An arginine on a target strand stood out at this site, a charged residue beside a largely hydrophobic patch rich in phenylalanine. The target was a BrnT family toxin from Cyanophyceae, which an 88-residue minibinder approached mainly with its first and third helices. All structures and binding changes here were computed, and none was confirmed by measurement.

Target sequence: MSYLNNVTFFDSVTVFADPYLLIADDTKHSQTEKREQAIGEAESGKILVVVFTRRANSIRIISARPANKKERKLYAQRTTK

Starting binder: EVDFDFDFDEENSNPEELLMNLVFLILEYFRAREEGNKREEKRIRRNFKRNSGKIFKVLRKRFKDDPKALRVARILYRLFMKVIRRKQ

A model of the two together, with the target as the first chain:
């Protein structure tokens, strides 16, 4: 178990409140369920990558983890302008 | 498949499901904006404005004993109200 993987459900949900949220499709298809990635700042101040899928009128969070260095840099470019 | 109806039924709503419904609305709004789909953007904005008071009341009531969940709900609500208001 790792401190980097100790992301709570509520912290993951707060990522979607980030107005600078960056969303990308999961291009590794061949799944019956389309997955997407959201990169954003959680209320905790951590930049997270949240993997989710859309349902009829809701979403389901599949996993969440801290962003790596590349992902944080990508996110930072969005917030500077 | 399932018709989505935002006419909010306070008594039958699961609080966690309500949070996920709010996130879904936020994501669909941003998608419509990014795609330039002004018709869908307006529809979502109008729907949320119409129901926003009810949604917040239910979330406050259902999460009154769970301050973390209430905080998350309030953050989502305030963000979406701010985003919608900017597009007057």
């Amino acid at each position: 178990m790792s401190y980097l993987n100790n992301v709570t459900f509520f912290d993951s949900v707060t990522v979607f409140a980030d107005p600078y949220l960056l969303i990308a499709d999961d291009t590794k298809h061949s799944q019956t369920e389309k997955r997407e990635q959201a990169i954003g700042e959680a209320e905790s101040g951590k930049i997270l990558v949240v993997v989710f899928t859309r349902r009829a009128n809701s979403i389901r969070i599949i996993s969440a983890r801290p962003a790596n260095k590349k992902e944080r840099k990508l996110y930072a470019q969005r917030t500077t302008k | 498949e399932v018709d989505f109806d935002f006419d909010f039924d306070e008594e039958n709503s699961n609080p966690e499901e309500l949070l996920m419904n709010l996130v879904f609305l936020i994501l669909e709004y941003f998608r419509a904006r990014e795609e330039g789909n002004k018709r869908e953007e307006k529809r979502i904005r109008r729907n949320f404005k119409r129901n926003s008071g009810k949604i917040f009341k239910v979330l406050r009531k259902r999460f009154k004993d769970d301050p973390k969940a209430l905080r998350v709900a309030r953050i989502l609500y305030r963000l979406f109200m701010k985003v919608i208001r900017r597009k007057q």

Each mutant was built on the incumbent, the best design up to that point. Mutated residues always belonged to the binder.

The first mutant changed Phe4, a loop residue without a steady partner, to Ile, and Arg31, on helix 1 near the like-charged target Arg54, to Glu. Predicted binding was about the same. Glu31 formed a salt bridge with Arg54 but sat near target Glu36, perhaps trading one repulsion for another.

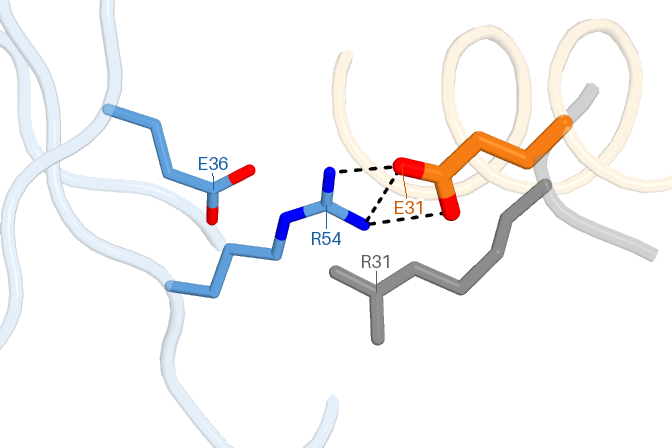
Arg31 to Glu beside target Glu36 and Arg54, with the old side chain gray, the new one orange and target residues blue. The close-ups each come from a single predicted structure, whose polar contacts are dashed; the description keeps to bonds found in a majority of the models.

Next came Glu28 to Asp, Arg31 to Gly, Ala69 to Leu and Arg71 to Leu. Glu28 and Arg71 had formed salt bridges with target Arg54 and Glu43 respectively, while Ala69 touched target Phe10. The calculation strongly disfavored this set. No reliable binding mode emerged, and the shorter acid, the glycine in a helix or crowding at Phe10 could each have contributed.

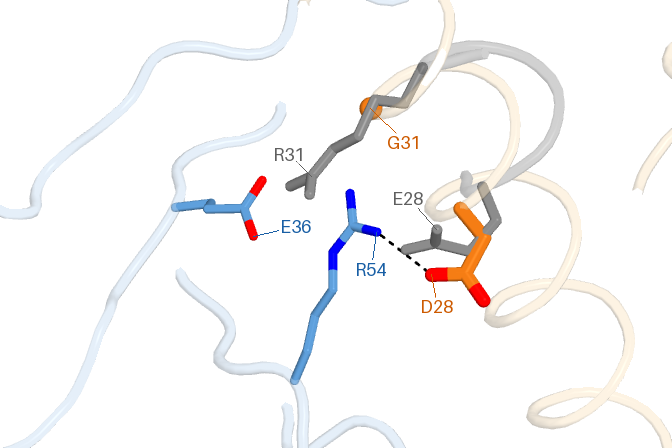
Glu28 to Asp and Arg31 to Gly, with target Glu36 and Arg54.

Another mutant combined Asn21 to Ser, Val23 to Ser, Leu27 to Val and Arg31 to Gln, all on helix 1. Val23 had rested on target Phe16 and Ile59, and Leu27 on target Phe16, Phe52 and Arg54. It was predicted to bind more weakly. Its placement was uncertain, plausibly because it offered the patch less hydrophobic surface.

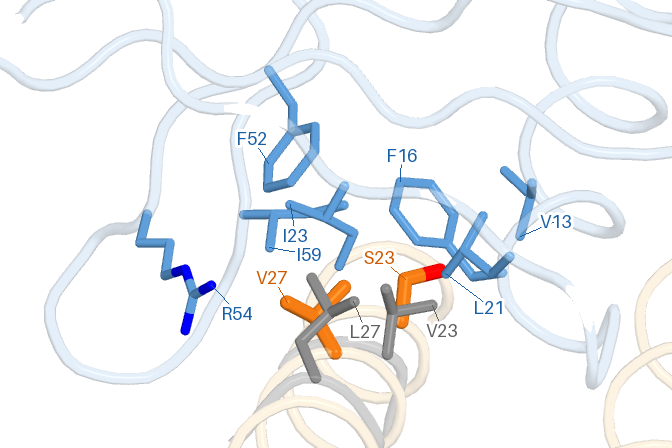
Leu27 to Val and Val23 to Ser, with target Phe16, Phe52, Arg54 and Ile59.

Leu27 to Tyr was paired with Ile75 to Val, a helix 3 position against target Glu43. The modelled interface was neither better nor worse. Tyr27 left target Phe16 but reached target Ile23 and Ile59 and hydrogen-bonded to Glu36, apparently an even exchange, while Val75 kept its partner.

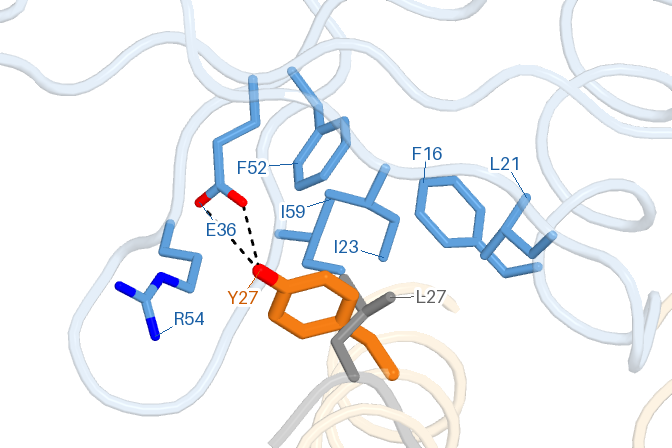
Leu27 to Tyr among target Phe16, Ile23, Glu36, Phe52 and Arg54.

Phe4 to Tyr came with Phe24 to Tyr, where the helix 1 ring had lain along target Ala56, Asn57, Ser58 and Ile59. The calculation showed no clear preference. Tyr24 made a hydrogen bond to the Ala56 backbone, which may only have repaid the cost of shedding water.

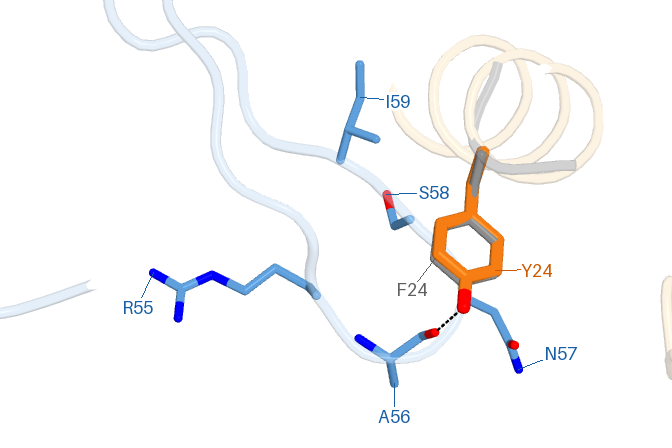
Phe24 to Tyr alongside target Ala56 through Ile59.

Phe24 to Leu was then tried with Leu79 to Val, on helix 3 against target Ala17. Again, predicted binding barely moved. Leu24 exchanged target Ala56 for Arg54 and Val79 still reached Ala17, suggesting that both sites tolerated smaller hydrophobic residues.

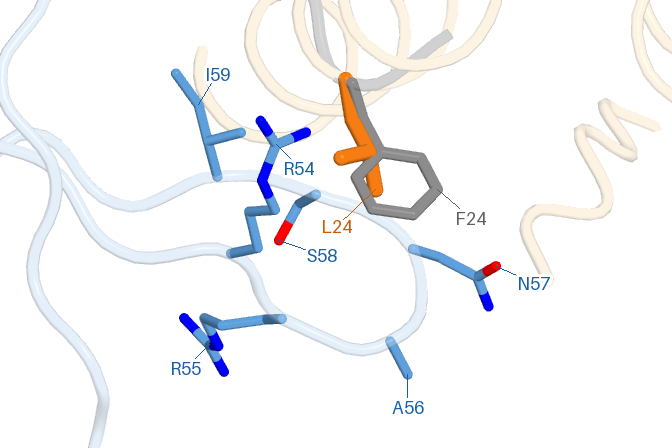
Phe24 to Leu alongside target Arg54 through Ile59.

Val2 to Tyr altered a loop residue that grazed target Ala56, and Leu79 to Ile revisited the Ala17 contact. The pair was computed to be neutral. Tyr2 found no lasting partner, and Ile79 seemed to do the same job as leucine.

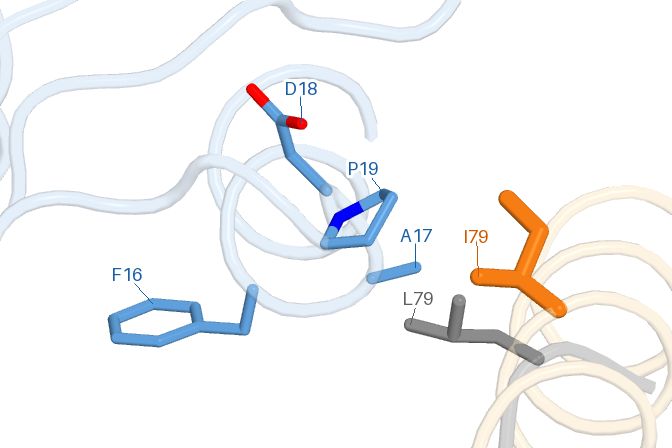
Leu79 to Ile near target Phe16, Ala17 and Pro19.

Val23 to Ala, over target Phe16 and Ile59, was combined with Ile75 to Pro, beside target Glu43. This was predicted to diminish binding. The complex could not be modelled with confidence. Proline tends to break helices and alanine fills less space, so either might have been responsible.

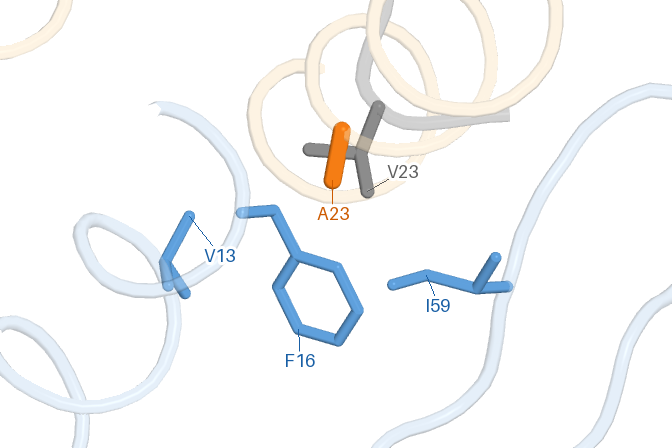
Val23 to Ala facing target Val13, Phe16 and Ile59.

On helix 3, Lys68 to Glu and Arg71 to Ala replaced a contact with target Phe10 and a salt bridge to target Glu43. Computed binding held steady, leaving the starting design as the incumbent. Neither new residue kept a stable contact, so the originals probably contributed little.

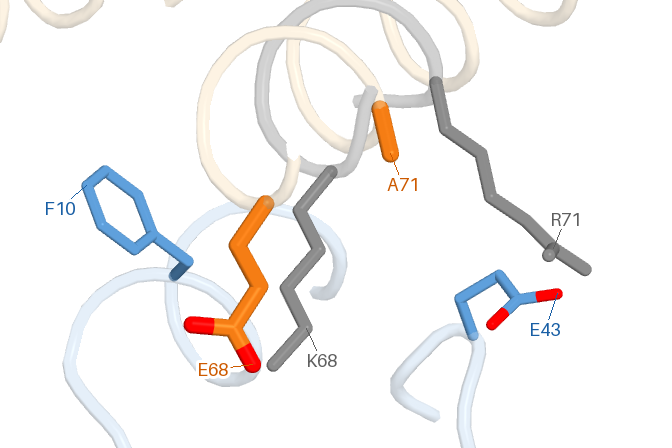
Lys68 to Glu and Arg71 to Ala, with target Phe10 and Glu43.

Phe4 to Tyr returned with Met20 to Leu, where the helix 1 methionine had touched target Phe9, Val13 and Ile59. This mutant was predicted to bind more tightly and became the incumbent. Leu20 met target Phe9, Ile59 and Ile61, Tyr4 brushed target Asn57, and binder Asn21 gained a hydrogen bond to target Ser58. Since Tyr4 had appeared in a neutral pair, a better fit by leucine was the likelier cause.

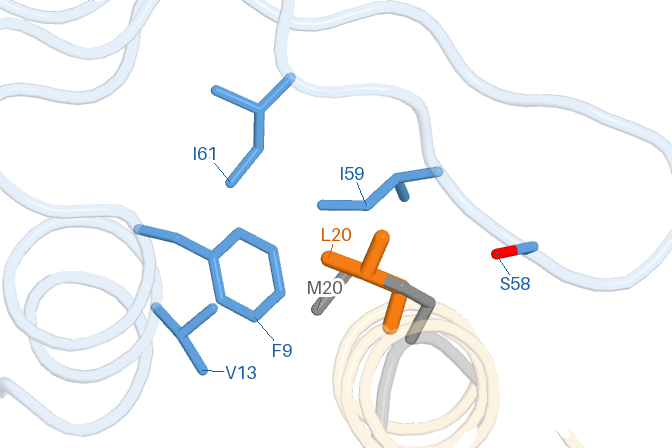
Met20 to Leu among target Phe9, Val13, Ile59 and Ile61.

Asn21 to Glu changed that partner of Ser58, and Ala69 to Ser changed a neighbor of target Phe10. The calculation was indifferent, and neither was kept. Glu21 only skimmed target Asn57 and Ser58 while Ser69 stayed on Phe10, so the hydrogen bond looked dispensable.

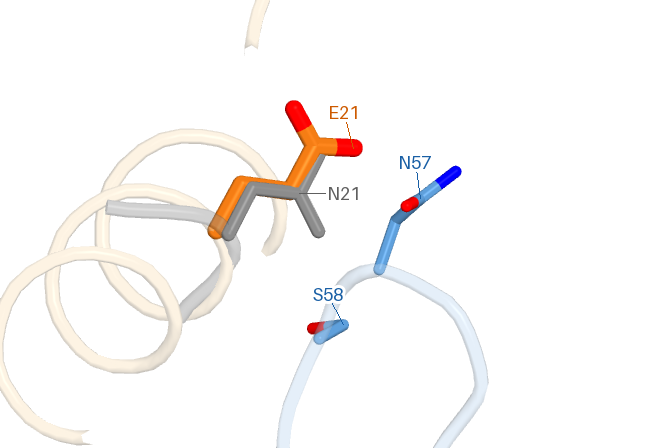
Asn21 to Glu beside target Asn57 and Ser58.

Glu16 to Arg and Leu20 to Tyr altered two helix 1 residues touching target Phe9. The modelled interface deteriorated. Both retained their partners, so the contacts gave no explanation, though tyrosine may have been too bulky or polar there.

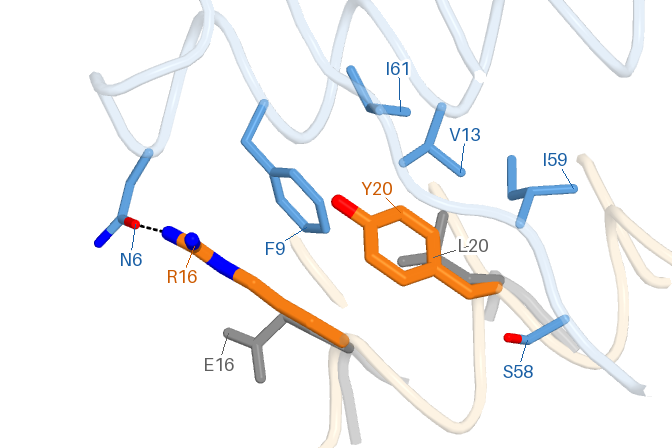
Leu20 to Tyr and Glu16 to Arg, with target Phe9, Ile59 and Ile61.

Leu20 to Val was tried with Val72 to Tyr, where the helix 3 valine had sat on target Phe10 and Thr14. The combination was computed to be highly unfavorable, with no dependable bound structure. Valine may have underfilled position 20, or tyrosine may have crowded Phe10.

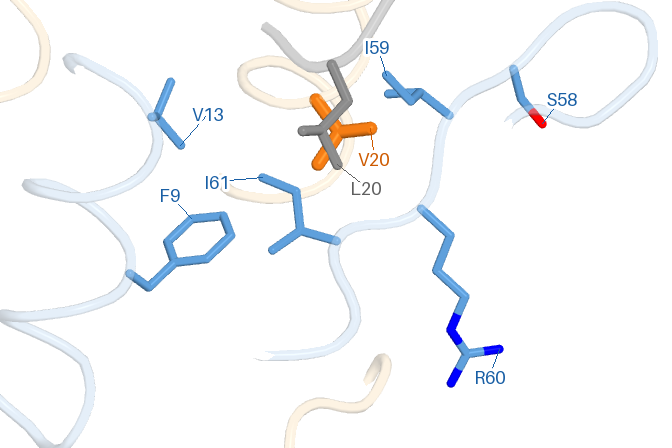
Leu20 to Val among target Phe9, Ile59 and Ile61.

The next mutant carried Glu16 to Arg, Phe24 to Tyr, Ile75 to Arg and Leu79 to Arg, at positions touching target Phe9, the Asn57 loop, Glu43 and Ala17 respectively. It was favored by the calculation, and all four were carried forward. Those contacts largely persisted, while helix 3 shifted its footing: binder Leu76 moved from target Ala17 to Thr14, replacing Val72 there, and binder Phe80 took over Ala17. Positive charge near Glu43 may have helped, but no mutation was isolated.

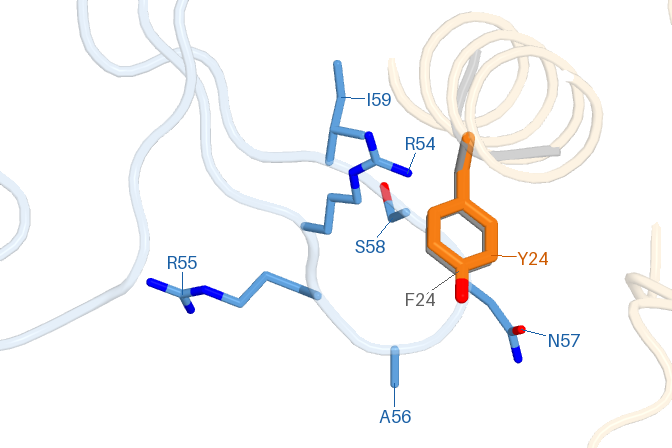
Phe24 to Tyr against target Asn57, Ser58 and Ile59.

Ala69 to Ser and Val72 to Ala both changed contacts with target Phe10. Together they were predicted to boost binding, giving a new incumbent. Both still touched Phe10, and binder Phe80 now reached target Phe16. Ser69 had been part of a neutral mutant, so the smaller residue at 72 may have let helix 3 settle closer.

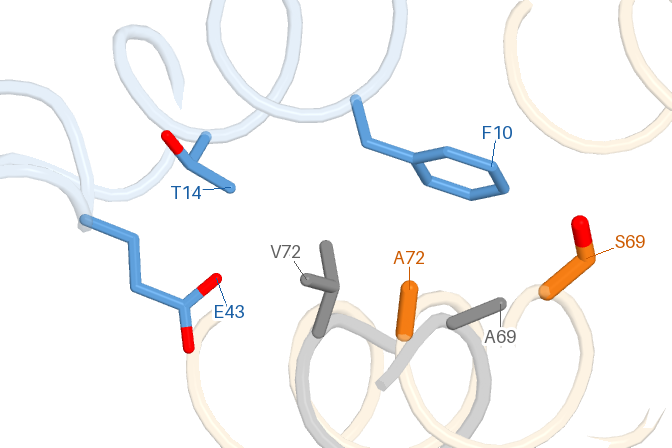
Val72 to Ala and Ala69 to Ser near target Phe10 and Thr14.

Phe6 to Met, in a loop against target Asn57, accompanied Phe30 to Leu, on helix 1 in glancing contact with target Phe16 and Leu21. The modelled interface improved, and both were kept. Met6 stayed on Asn57, and Leu30 grazed only Leu21. Binder Asn21 switched its hydrogen bond to the Asn57 backbone and binder Arg79 formed a salt bridge with target Glu43, so the benefit was possibly indirect.

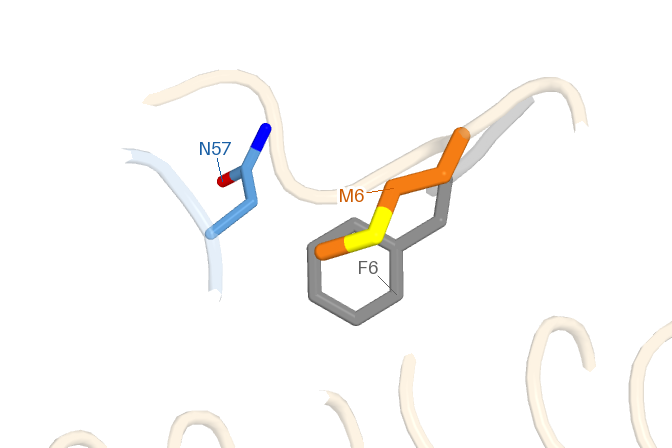
Phe6 to Met beside target Asn57.

Leu22 to Met, at a position without steady target contact, was joined by Val23 to Ala, where valine had covered target Val13, Phe16 and Ile59. This mutant was predicted to bind far more weakly. Ala23 no longer reached Val13, and binder Phe80 lost Phe16. A gap in the hydrophobic center was the likely cause, although Met22 could not be excluded.

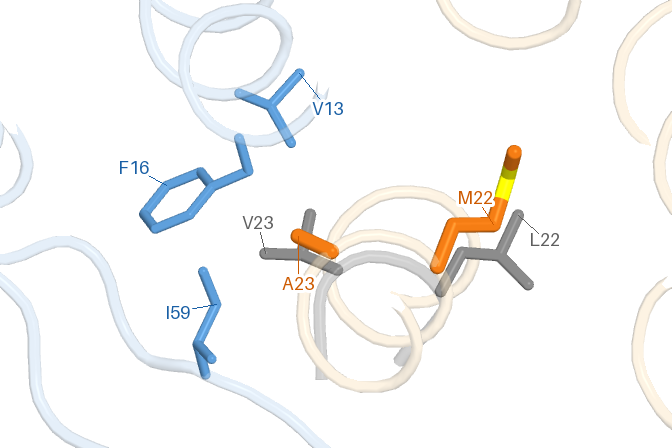
Val23 to Ala and Leu22 to Met, with target Val13, Phe16 and Ile59.

The best design was therefore the incumbent carrying Tyr4, Met6, Arg16, Leu20, Tyr24, Leu30, Ser69, Ala72, Arg75 and Arg79. It had a confidently modelled interface and was predicted to bind far more tightly than the start.

Final binder: EVDYDMDFDEENSNPRELLLNLVYLILEYLRAREEGNKREEKRIRRNFKRNSGKIFKVLRKRFKDDPKSLRAARRLYRRFMKVIRRKQ

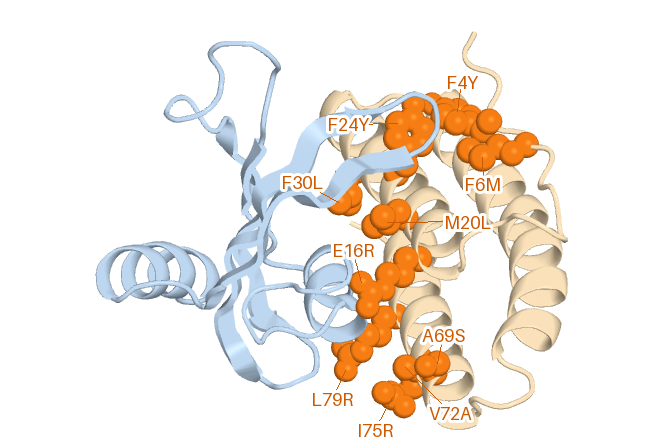
The final complex, with the target pale blue, the binder pale orange and side chains that differ from the start as orange spheres.

Overall, the predictions favored a hydrophobic face on binder helix 1: leucine at 20 against target Phe9, Ile59 and Ile61, valine at 23 over target Val13, Phe16 and Ile59, and a sizeable residue at 27 against target Phe52. Position 24 accepted Phe, Tyr or Leu, and Glu28 supplied an acidic partner for target Arg54. On helix 3, they favored a small residue at 72 against target Phe10, hydrophobic Leu76 and Phe80 along the target helix, and arginines at 75 and 79 near target Glu43. The changes to avoid, each seen only in combination, were shrinking Val23, placing Tyr or Val at 20, adding bulk at 69 or 72, and putting proline or glycine into the contacting helices.